# Shaping an antibody against ribosomal protein bL21

Our target is the bacterial large ribosomal subunit protein bL21: MYAICNLKGHQVKVRPDETIKVQYRGDTKPGDIIVLDDILLLHNGKELKIGKPTVSAKVHAKVVEHGRDPKVIVFRKKKRTEYKKHKGHKQWFTLLHIEKIEAN

Our starting binder is an antibody Fv: VH: EVQLVESGGDLVKPGGSLKLSCAASGFTFSDYAMSWVRQTPDKRLEWVATIRVYLGRTYYPDSVKGRFTISRDNAKNTLYLQMSSLKSEDSAMYYCARIEHLLGFAFDYWGQGTLVTVSA VL: DIVMTQSPSSLTVTAGEKVTMSCTSSQSLYDEQLEKNFLTWYQQKPGQPPKVLIYWASDRASGVPDRFTGSGSGTDFTLTISSVQAEDLAVYYCQNYVDDKLTFGGGTKLELK

Backbone model:
Amino acid sequence: MYAICNLKGHQVKVRPDETIKVQYRGDTKPGDIIVLDDILLLHNGKELKIGKPTVSAKVHAKVVEHGRDPKVIVFRKKKRTEYKKHKGHKQWFTLLHIEKIEAN
Amino acid sequence: EVQLVESGGDLVKPGGSLKLSCAASGFTFSDYAMSWVRQTPDKRLEWVATIRVYLGRTYYPDSVKGRFTISRDNAKNTLYLQMSSLKSEDSAMYYCARIEHLLGFAFDYWGQGTLVTVSA
Amino acid sequence: DIVMTQSPSSLTVTAGEKVTMSCTSSQSLYDEQLEKNFLTWYQQKPGQPPKVLIYWASDRASGVPDRFTGSGSGTDFTLTISSVQAEDLAVYYCQNYVDDKLTFGGGTKLELK
Repeated sequence: MYAICNLKGHQVKVRPDETIKVQYRGDTKPGDIIVLDDILLLHNGKELKIGKPTVSAKVHAKVVEHGRDPKVIVFRKKKRTEYKKHKGHKQWFTLLHIEKIEAN
Repeated sequence: EVQLVESGGDLVKPGGSLKLSCAASGFTFSDYAMSWVRQTPDKRLEWVATIRVYLGRTYYPDSVKGRFTISRDNAKNTLYLQMSSLKSEDSAMYYCARIEHLLGFAFDYWGQGTLVTVSA
Repeated sequence: DIVMTQSPSSLTVTAGEKVTMSCTSSQSLYDEQLEKNFLTWYQQKPGQPPKVLIYWASDRASGVPDRFTGSGSGTDFTLTISSVQAEDLAVYYCQNYVDDKLTFGGGTKLELK
């Protein structure tokens, strides 16, 4: 069983009992439960439901903690003659543990 | 009510070892990152160790790295600090502290401390 | 390590006076993504563990009186007590938090005449 969630324009695949890294949610603390309801796709083990634009489903996620990545090196790769490393920023993130996927 | 109660402080000789414990109650212990912070006789505060929730990652200042190990037992709601190769400068009151993200990762609750004295 | 310097190391004032103390960091504590300064002030009364007074450089913790004001950004921070009360007798510490490491200032001891 899995779902594809839209999180602020980013599509994220989630499964029950999985921990995922998402964009920082600074108004949350460890232990908080958040509900993700922008569900684009759901596979319930038997059938695939595709949203038009969304599936009637909810993902319950627990905030595990917040963190900051080590320096992220962002580079732009072009064919042949140009590949670069760009010094990236350390980025704050939130870890979510997927508690359950609820189909309606 | 949140409570943190430290124990295990003692008088030890230089080079000795000691294990501190902190019993936690009144909150979901496994949801929180935890730290040890010490206060030396001259009242200076010094961070000693942190253990995070995710993957149990640990962090130490250079002054204790390799000598001290923070650990936790979530089933017993207990935080530990294993100290080895103790030096006289490790003499301090050792506090157990909880990290609260919503307060800028400040220590929102502290125990009353347990005293460690390292003396010949 | 980030060095935190507090001044003065101690001061003695009369109740009702305005008190200002400083905390200087060896590097900036401002986080551009969060738009916050990672600077915390603690109050430690005799015989007690420290308590959070100010977080994010300027936000008062729950139950902290309005006479306490935190200010500053980057490397220079100030704690102001607009009218000192007898119960404010304590040592005040600043603290940074950067990359899962932290250091404290040396403290400012406040005494009343």

Let's look at the site. The heavy chain sits around target Glu65, reaching Pro30, Val64 and Leu95, while the light chain gathers around target Trp92, with salt bridges to Arg68 and Lys90. Numbering runs sequentially along each chain rather than following an antibody scheme. Every structure and binding effect here is computed, not measured.

## 1. Heavy-chain R52H + light-chain Q33M

Heavy-chain Arg52 forms a salt bridge with target Glu65 and a hydrogen bond to the His66 backbone. Light-chain Gln33 lies against target Trp92 and bonds to its backbone. We model the pair, and it appears to impair binding severely. No reliable pose emerges, so we cannot tell which mutation is responsible.

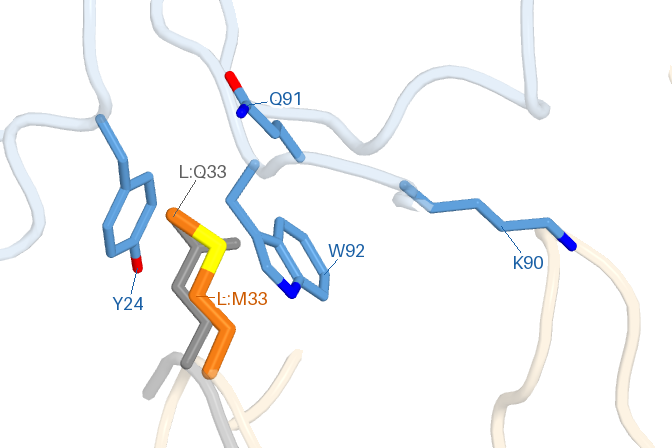
Light-chain Q33M near target Gln91 and Trp92, with the old side chain gray, the new one orange and the target's residues blue. Dashes in these pictures mark polar contacts in a single prediction; the text counts only contacts that most of the models share.

## 2. Heavy-chain Y54R

Tyr54, in CDR-H2, covers target Thr19, Val64, Glu65 and Leu95, and its backbone hydrogen-bonds to Glu65. The predicted affinity with arginine trails that of the running best. Yet arginine keeps those contacts and adds a hydrogen bond to Thr19. Perhaps this largely nonpolar patch prefers a ring to a flexible, charged chain.

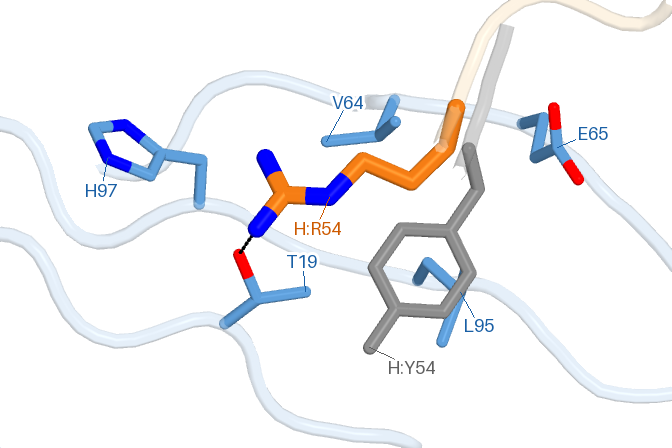
Heavy-chain Y54R with target Thr19, Val64, Glu65 and Leu95.

## 3. Heavy-chain R52Y + E100R

Arg52 pairs with target Glu65, while Glu100, in CDR-H3, only grazes target Lys29. Our note on this binder: it is predicted to bind far worse. The model finds no convincing pose. Plausibly, removing a positive charge beside a glutamate and adding one beside a lysine spoils the charge match.

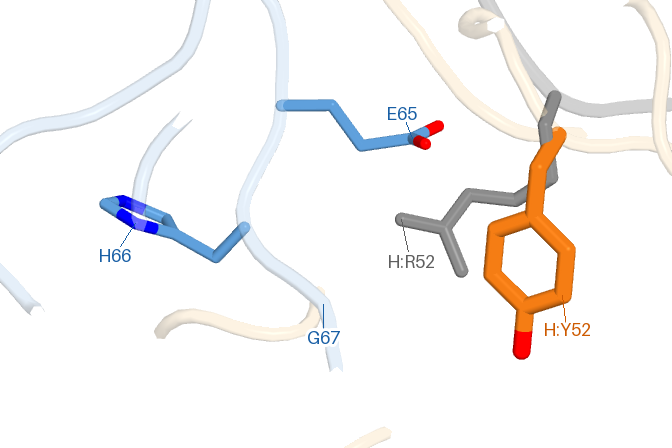
Heavy-chain R52Y beside target Glu65 and His66.

## 4. Heavy-chain Y32W + light-chain L34Q

Heavy-chain Tyr32 brushes target Lys29, and light-chain Leu34 rests on target Tyr24 and Trp92. Modeled together, these mutations appear to leave binding about the same. Tryptophan reaches target Pro30, and glutamine keeps leucine's partners while hydrogen-bonding to Tyr24. Heavy-chain Tyr54 loses target Val64, however, which may cancel the gains. We keep the starting design.

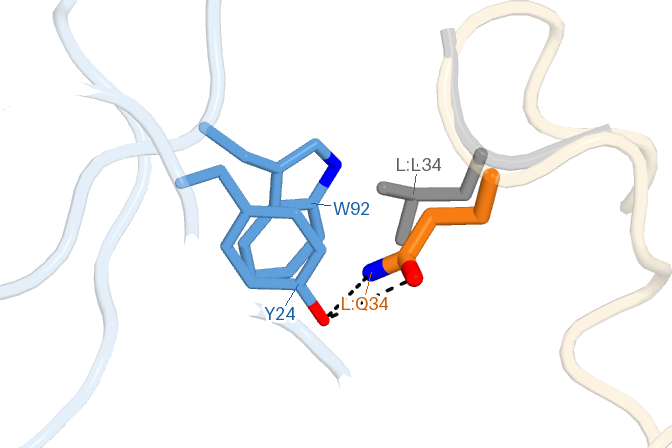
Light-chain L34Q with target Tyr24 and Trp92.

## 5. Heavy-chain Y54L

Here leucine replaces the ring spanning target Thr19, Val64, Glu65 and Leu95. Its computed affinity falls below that of the running best. The backbone bond to Glu65 survives, but the side chain packs only against Leu95. Being hydrophobic is apparently not enough without tyrosine's reach.

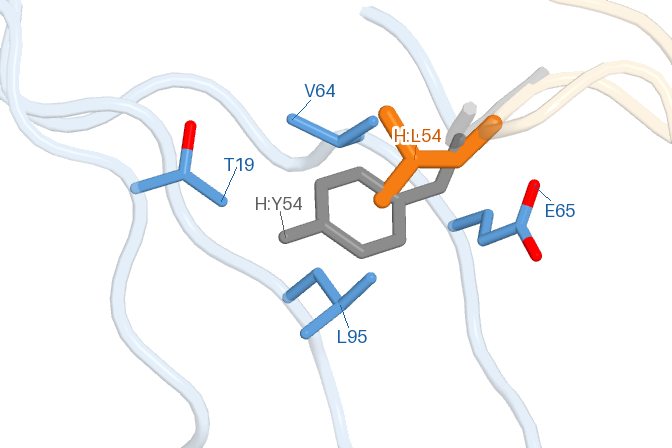
Heavy-chain Y54L with target Thr19, Val64, Glu65 and Leu95.

## 6. Light-chain L34G + F38Y

Both CDR-L1 residues press against target Trp92, and Leu34 also meets target Tyr24. The verdict for this binder is much weaker predicted binding, with no dependable pose. Glycine may strip away packing around Trp92, or the added hydroxyl may fit poorly; this round cannot separate the two.

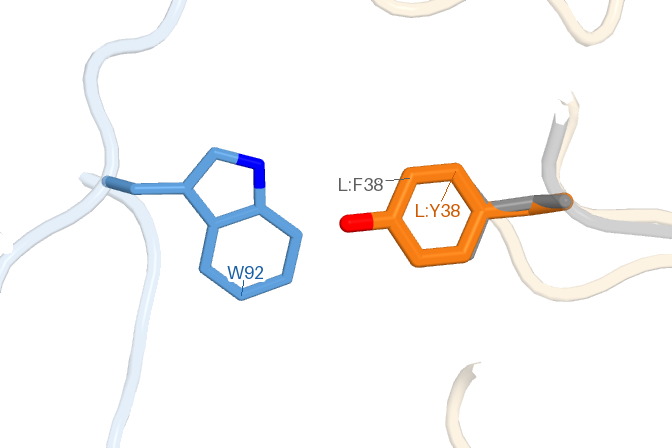
Light-chain F38Y beside target Trp92.

## 7. Heavy-chain V53F + light-chain D99Q

Heavy-chain Val53 hydrogen-bonds through its backbone to target Glu65, and light-chain Asp99 forms a salt bridge with target Lys90. In the model, this combination appears to impair binding greatly. The pose is too uncertain to read, though crowding by the new ring is one possibility.

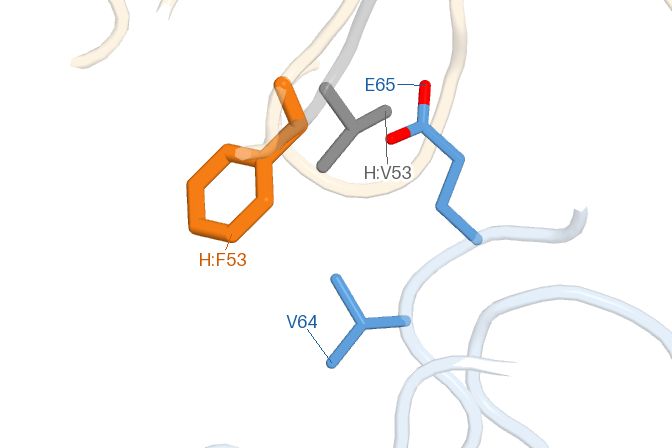
Heavy-chain V53F near target Val64 and Glu65.

## 8. Heavy-chain V53I + light-chain Q33E

Heavy-chain Val53 offers just its backbone bond to target Glu65, while light-chain Gln33 holds target Trp92. The predicted affinity conferred by this pair exceeds that of the running best, so we carry both forward.

Isoleucine keeps the bond and adds packing against target Pro30 and Glu65. Glutamate lies against target Lys90 and Trp92 and bonds to the backbones of Gln91 and Trp92. Nearby, light-chain Asp31 gains packing on Trp92, while light-chain Asp99 loses its bridge to Lys90. A closer fit at either site could explain the gain.

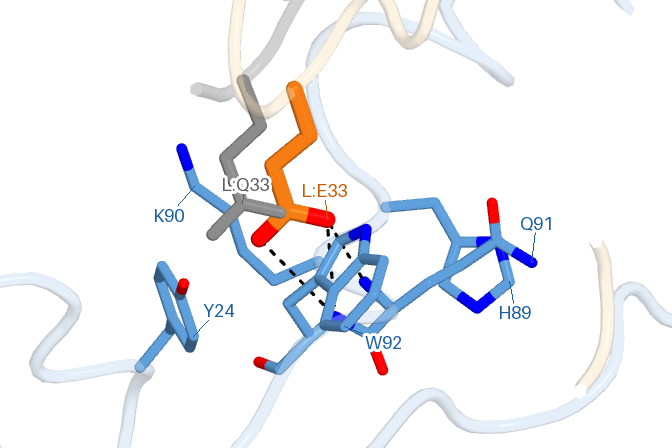
Light-chain Q33E with target Lys90, Gln91 and Trp92.

## 9. Heavy-chain I53F

Ile53 now nestles against target Pro30 and Glu65. Our annotation here is that phenylalanine makes the antibody bind far worse in the model. No trustworthy pose remains. This time the mutation stands alone, suggesting that the space suits a compact, branched side chain better than a ring.

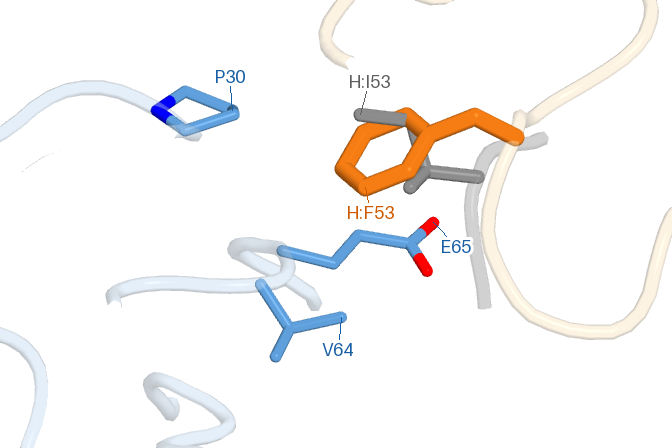
Heavy-chain I53F with target Pro30, Val64 and Glu65.

## 10. Heavy-chain A33H + Y54N

Ala33, in CDR-H1, scarcely reaches target Glu65, and Tyr54 covers target Thr19, Val64 and Leu95. We model both mutations, and binding appears to suffer badly. Both new residues contact Glu65, but asparagine keeps only Leu95 from tyrosine's patch. Heavy-chain Arg52 also loses its packing on Glu65, and heavy-chain Ile53 its backbone bond, so the loop's fit is probably disturbed.

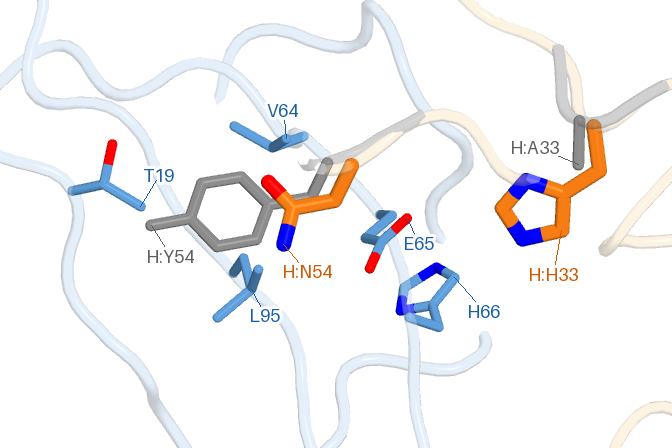
Heavy-chain A33H + Y54N with target Thr19, Val64, Glu65 and Leu95.

## 11. Heavy-chain Y32F

In the running best, Tyr32 hydrogen-bonds to target Lys29. The expected affinity with phenylalanine roughly equals that of the running best. The new ring makes no lasting contact with the target, so that hydrogen bond seems to contribute little. Tyrosine stays.

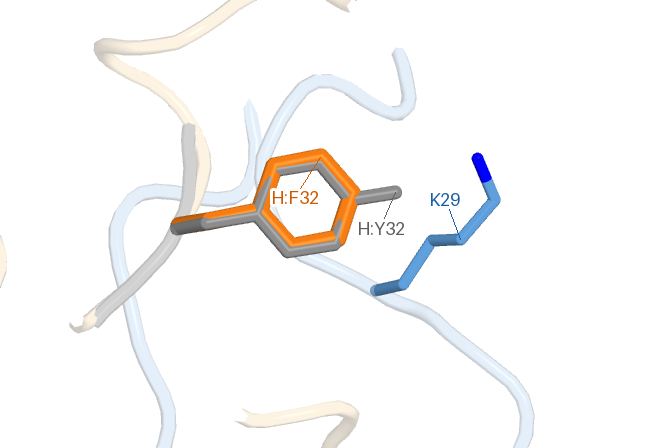
Heavy-chain Y32F near target Lys29.

## 12. Light-chain D99Y

Asp99, in CDR-L3, now forms a salt bridge with target Arg68. Our note for this binder: tyrosine is predicted to make it bind better, and we keep it.

The ring lies against Arg68, and the residue hydrogen-bonds to target Gln91. Elsewhere, heavy-chain His101 gains contacts with target Gly26 and Lys29, while heavy-chain Asp31 loses its bridge to target Lys62. Aromatic rings pair well with arginine, and that packing may be worth more than a salt bridge competing with water.

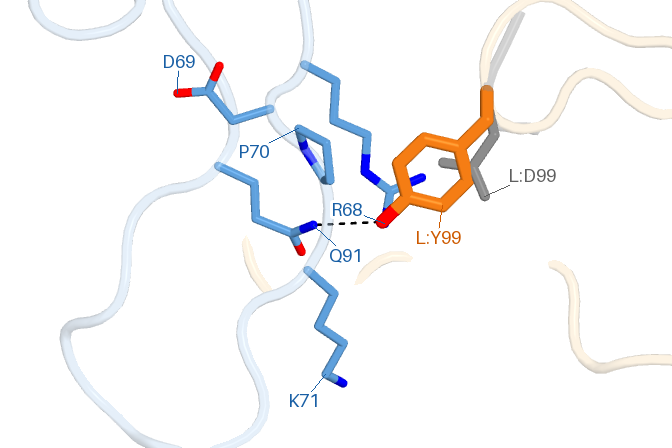
Light-chain D99Y with target Arg68, Pro70 and Gln91.

## 13. Heavy-chain I53Y + E100A

Ile53 contacts target Pro30 and Glu65, and Glu100 now has a salt bridge to target Lys29. When modeled, this pair appears to weaken binding sharply. Tyrosine actually extends its contacts to target Val64, but alanine gives up the bridge, and heavy-chain His101 loses its bond to target Gly26. Ring bulk, lost charge pairing or both may outweigh the added contacts.

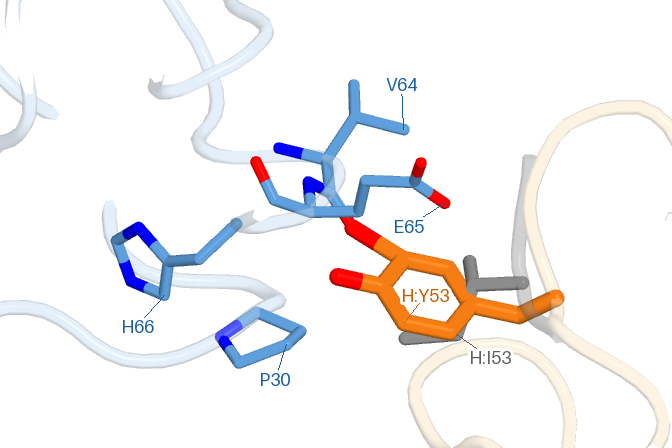
Heavy-chain I53Y with target Pro30, Val64 and Glu65.

## 14. Heavy-chain R52K + light-chain Y97F

Heavy-chain Arg52 engages target Glu65 and the His66 backbone, whereas light-chain Tyr97 has no persistent target contact. The computed affinity of this pair surpasses that of the running best, and both mutations go forward.

Lysine still rests against Glu65, but without arginine's salt bridge or hydrogen bond, and phenylalanine gains no stable contact. The contacts don't explain the improvement, though notice that the positive charge near Glu65 is preserved.

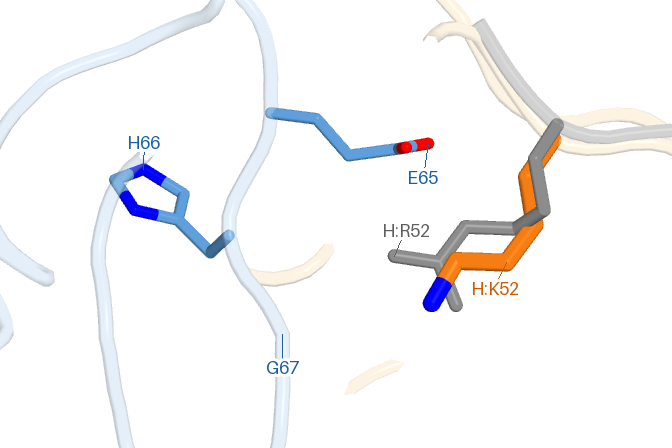
Heavy-chain R52K beside target Glu65 and His66.

## 15. Heavy-chain D31N + L102E

Asp31 touches target Pro30, and Leu102, in CDR-H3, lies along target Asp27 and Lys29. The verdict here is that the antibody is expected to bind about as before. Asparagine adds a bond to the Pro30 backbone, and glutamate bridges to Lys29 but leaves Asp27. The cost of shedding water may offset these polar gains. Neither mutation is kept.

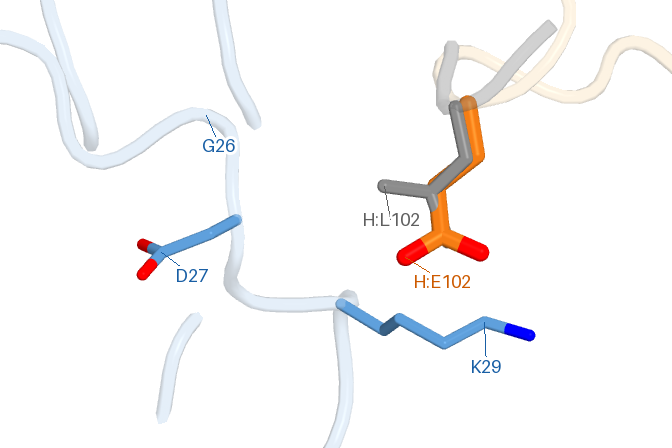
Heavy-chain L102E with target Gly26, Asp27 and Lys29.

## 16. Heavy-chain Y54S + light-chain L34M

Heavy-chain Tyr54 spans target Thr19, Val64 and Leu95, while light-chain Leu34 meets target Tyr24 and Trp92. We model the two mutations, and they appear to impair binding. Methionine preserves leucine's contacts, whereas serine hydrogen-bonds to target Glu65 but abandons the nonpolar patch. The missing ring is the likelier cause, given the single mutations at that position.

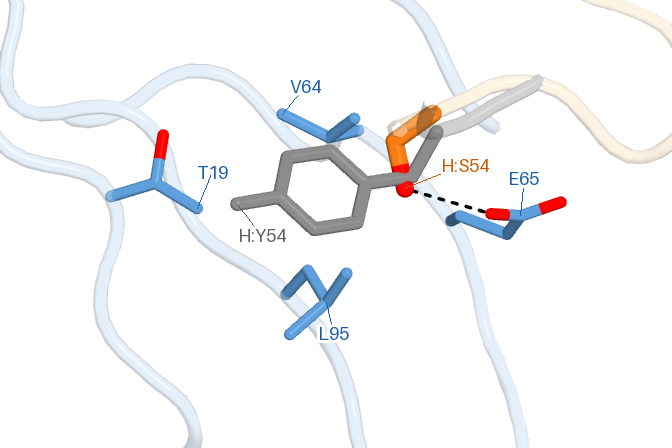
Heavy-chain Y54S with target Thr19, Val64, Glu65 and Leu95.

## 17. Heavy-chain G56S + light-chain D59N

Neither Gly56 in CDR-H2 nor Asp59 in CDR-L2 consistently touches the target. The predicted affinity with these mutations about matches that of the running best, which we retain. Light-chain Tyr99 picks up target Lys71, but the new residues stay off the interface, which probably explains why so little changes.

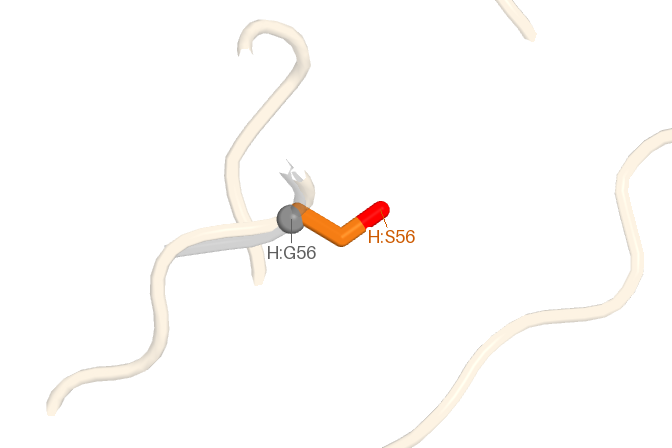
Heavy-chain G56S, with no target residue close enough to show.

## What this target wants

The best design overall carries heavy-chain R52K + V53I and light-chain Q33E + Y97F + D99Y. It has a confidently modeled interface and is predicted to bind far better than the start.

Here is its sequence: VH: EVQLVESGGDLVKPGGSLKLSCAASGFTFSDYAMSWVRQTPDKRLEWVATIKIYLGRTYYPDSVKGRFTISRDNAKNTLYLQMSSLKSEDSAMYYCARIEHLLGFAFDYWGQGTLVTVSA VL: DIVMTQSPSSLTVTAGEKVTMSCTSSQSLYDEELEKNFLTWYQQKPGQPPKVLIYWASDRASGVPDRFTGSGSGTDFTLTISSVQAEDLAVYYCQNFVYDKLTFGGGTKLELK

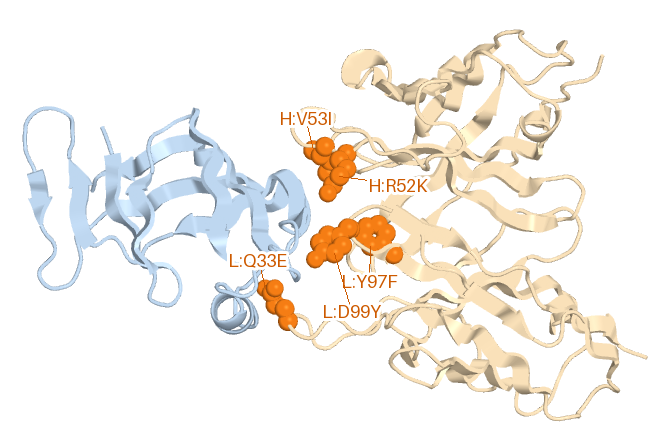
The final complex, with the target pale blue, the binder pale orange and side chains that differ from the start as orange spheres.

So what do the predictions favor? Around target Glu65, they favor a positive side chain at heavy-chain 52, a compact, branched one at 53, and tyrosine at 54 to cover target Thr19, Val64 and Leu95. Lysine and isoleucine fill the first two roles in our best design, though each arrives with a partner mutation. Heavy-chain Glu100, His101 and Leu102 add a hold on target Lys29.

Around target Trp92, the favored design keeps packing from light-chain Leu34 and Phe38 and heavy-chain Phe105, with light-chain Glu33 bonding to the target backbone. Target Arg68 takes a salt bridge from light-chain Asp31 and a ring from light-chain Tyr99, the one gain we can trace to a single mutation.

The predictions argue against rings at heavy-chain 53 and against replacing heavy-chain Tyr54. On the weaker evidence of paired mutations, they also discourage rings at heavy-chain 52, losing the acid at heavy-chain 100, and glycine at light-chain 34. On this surface, extra hydrogen bonds do not seem to make up for a poorer fit.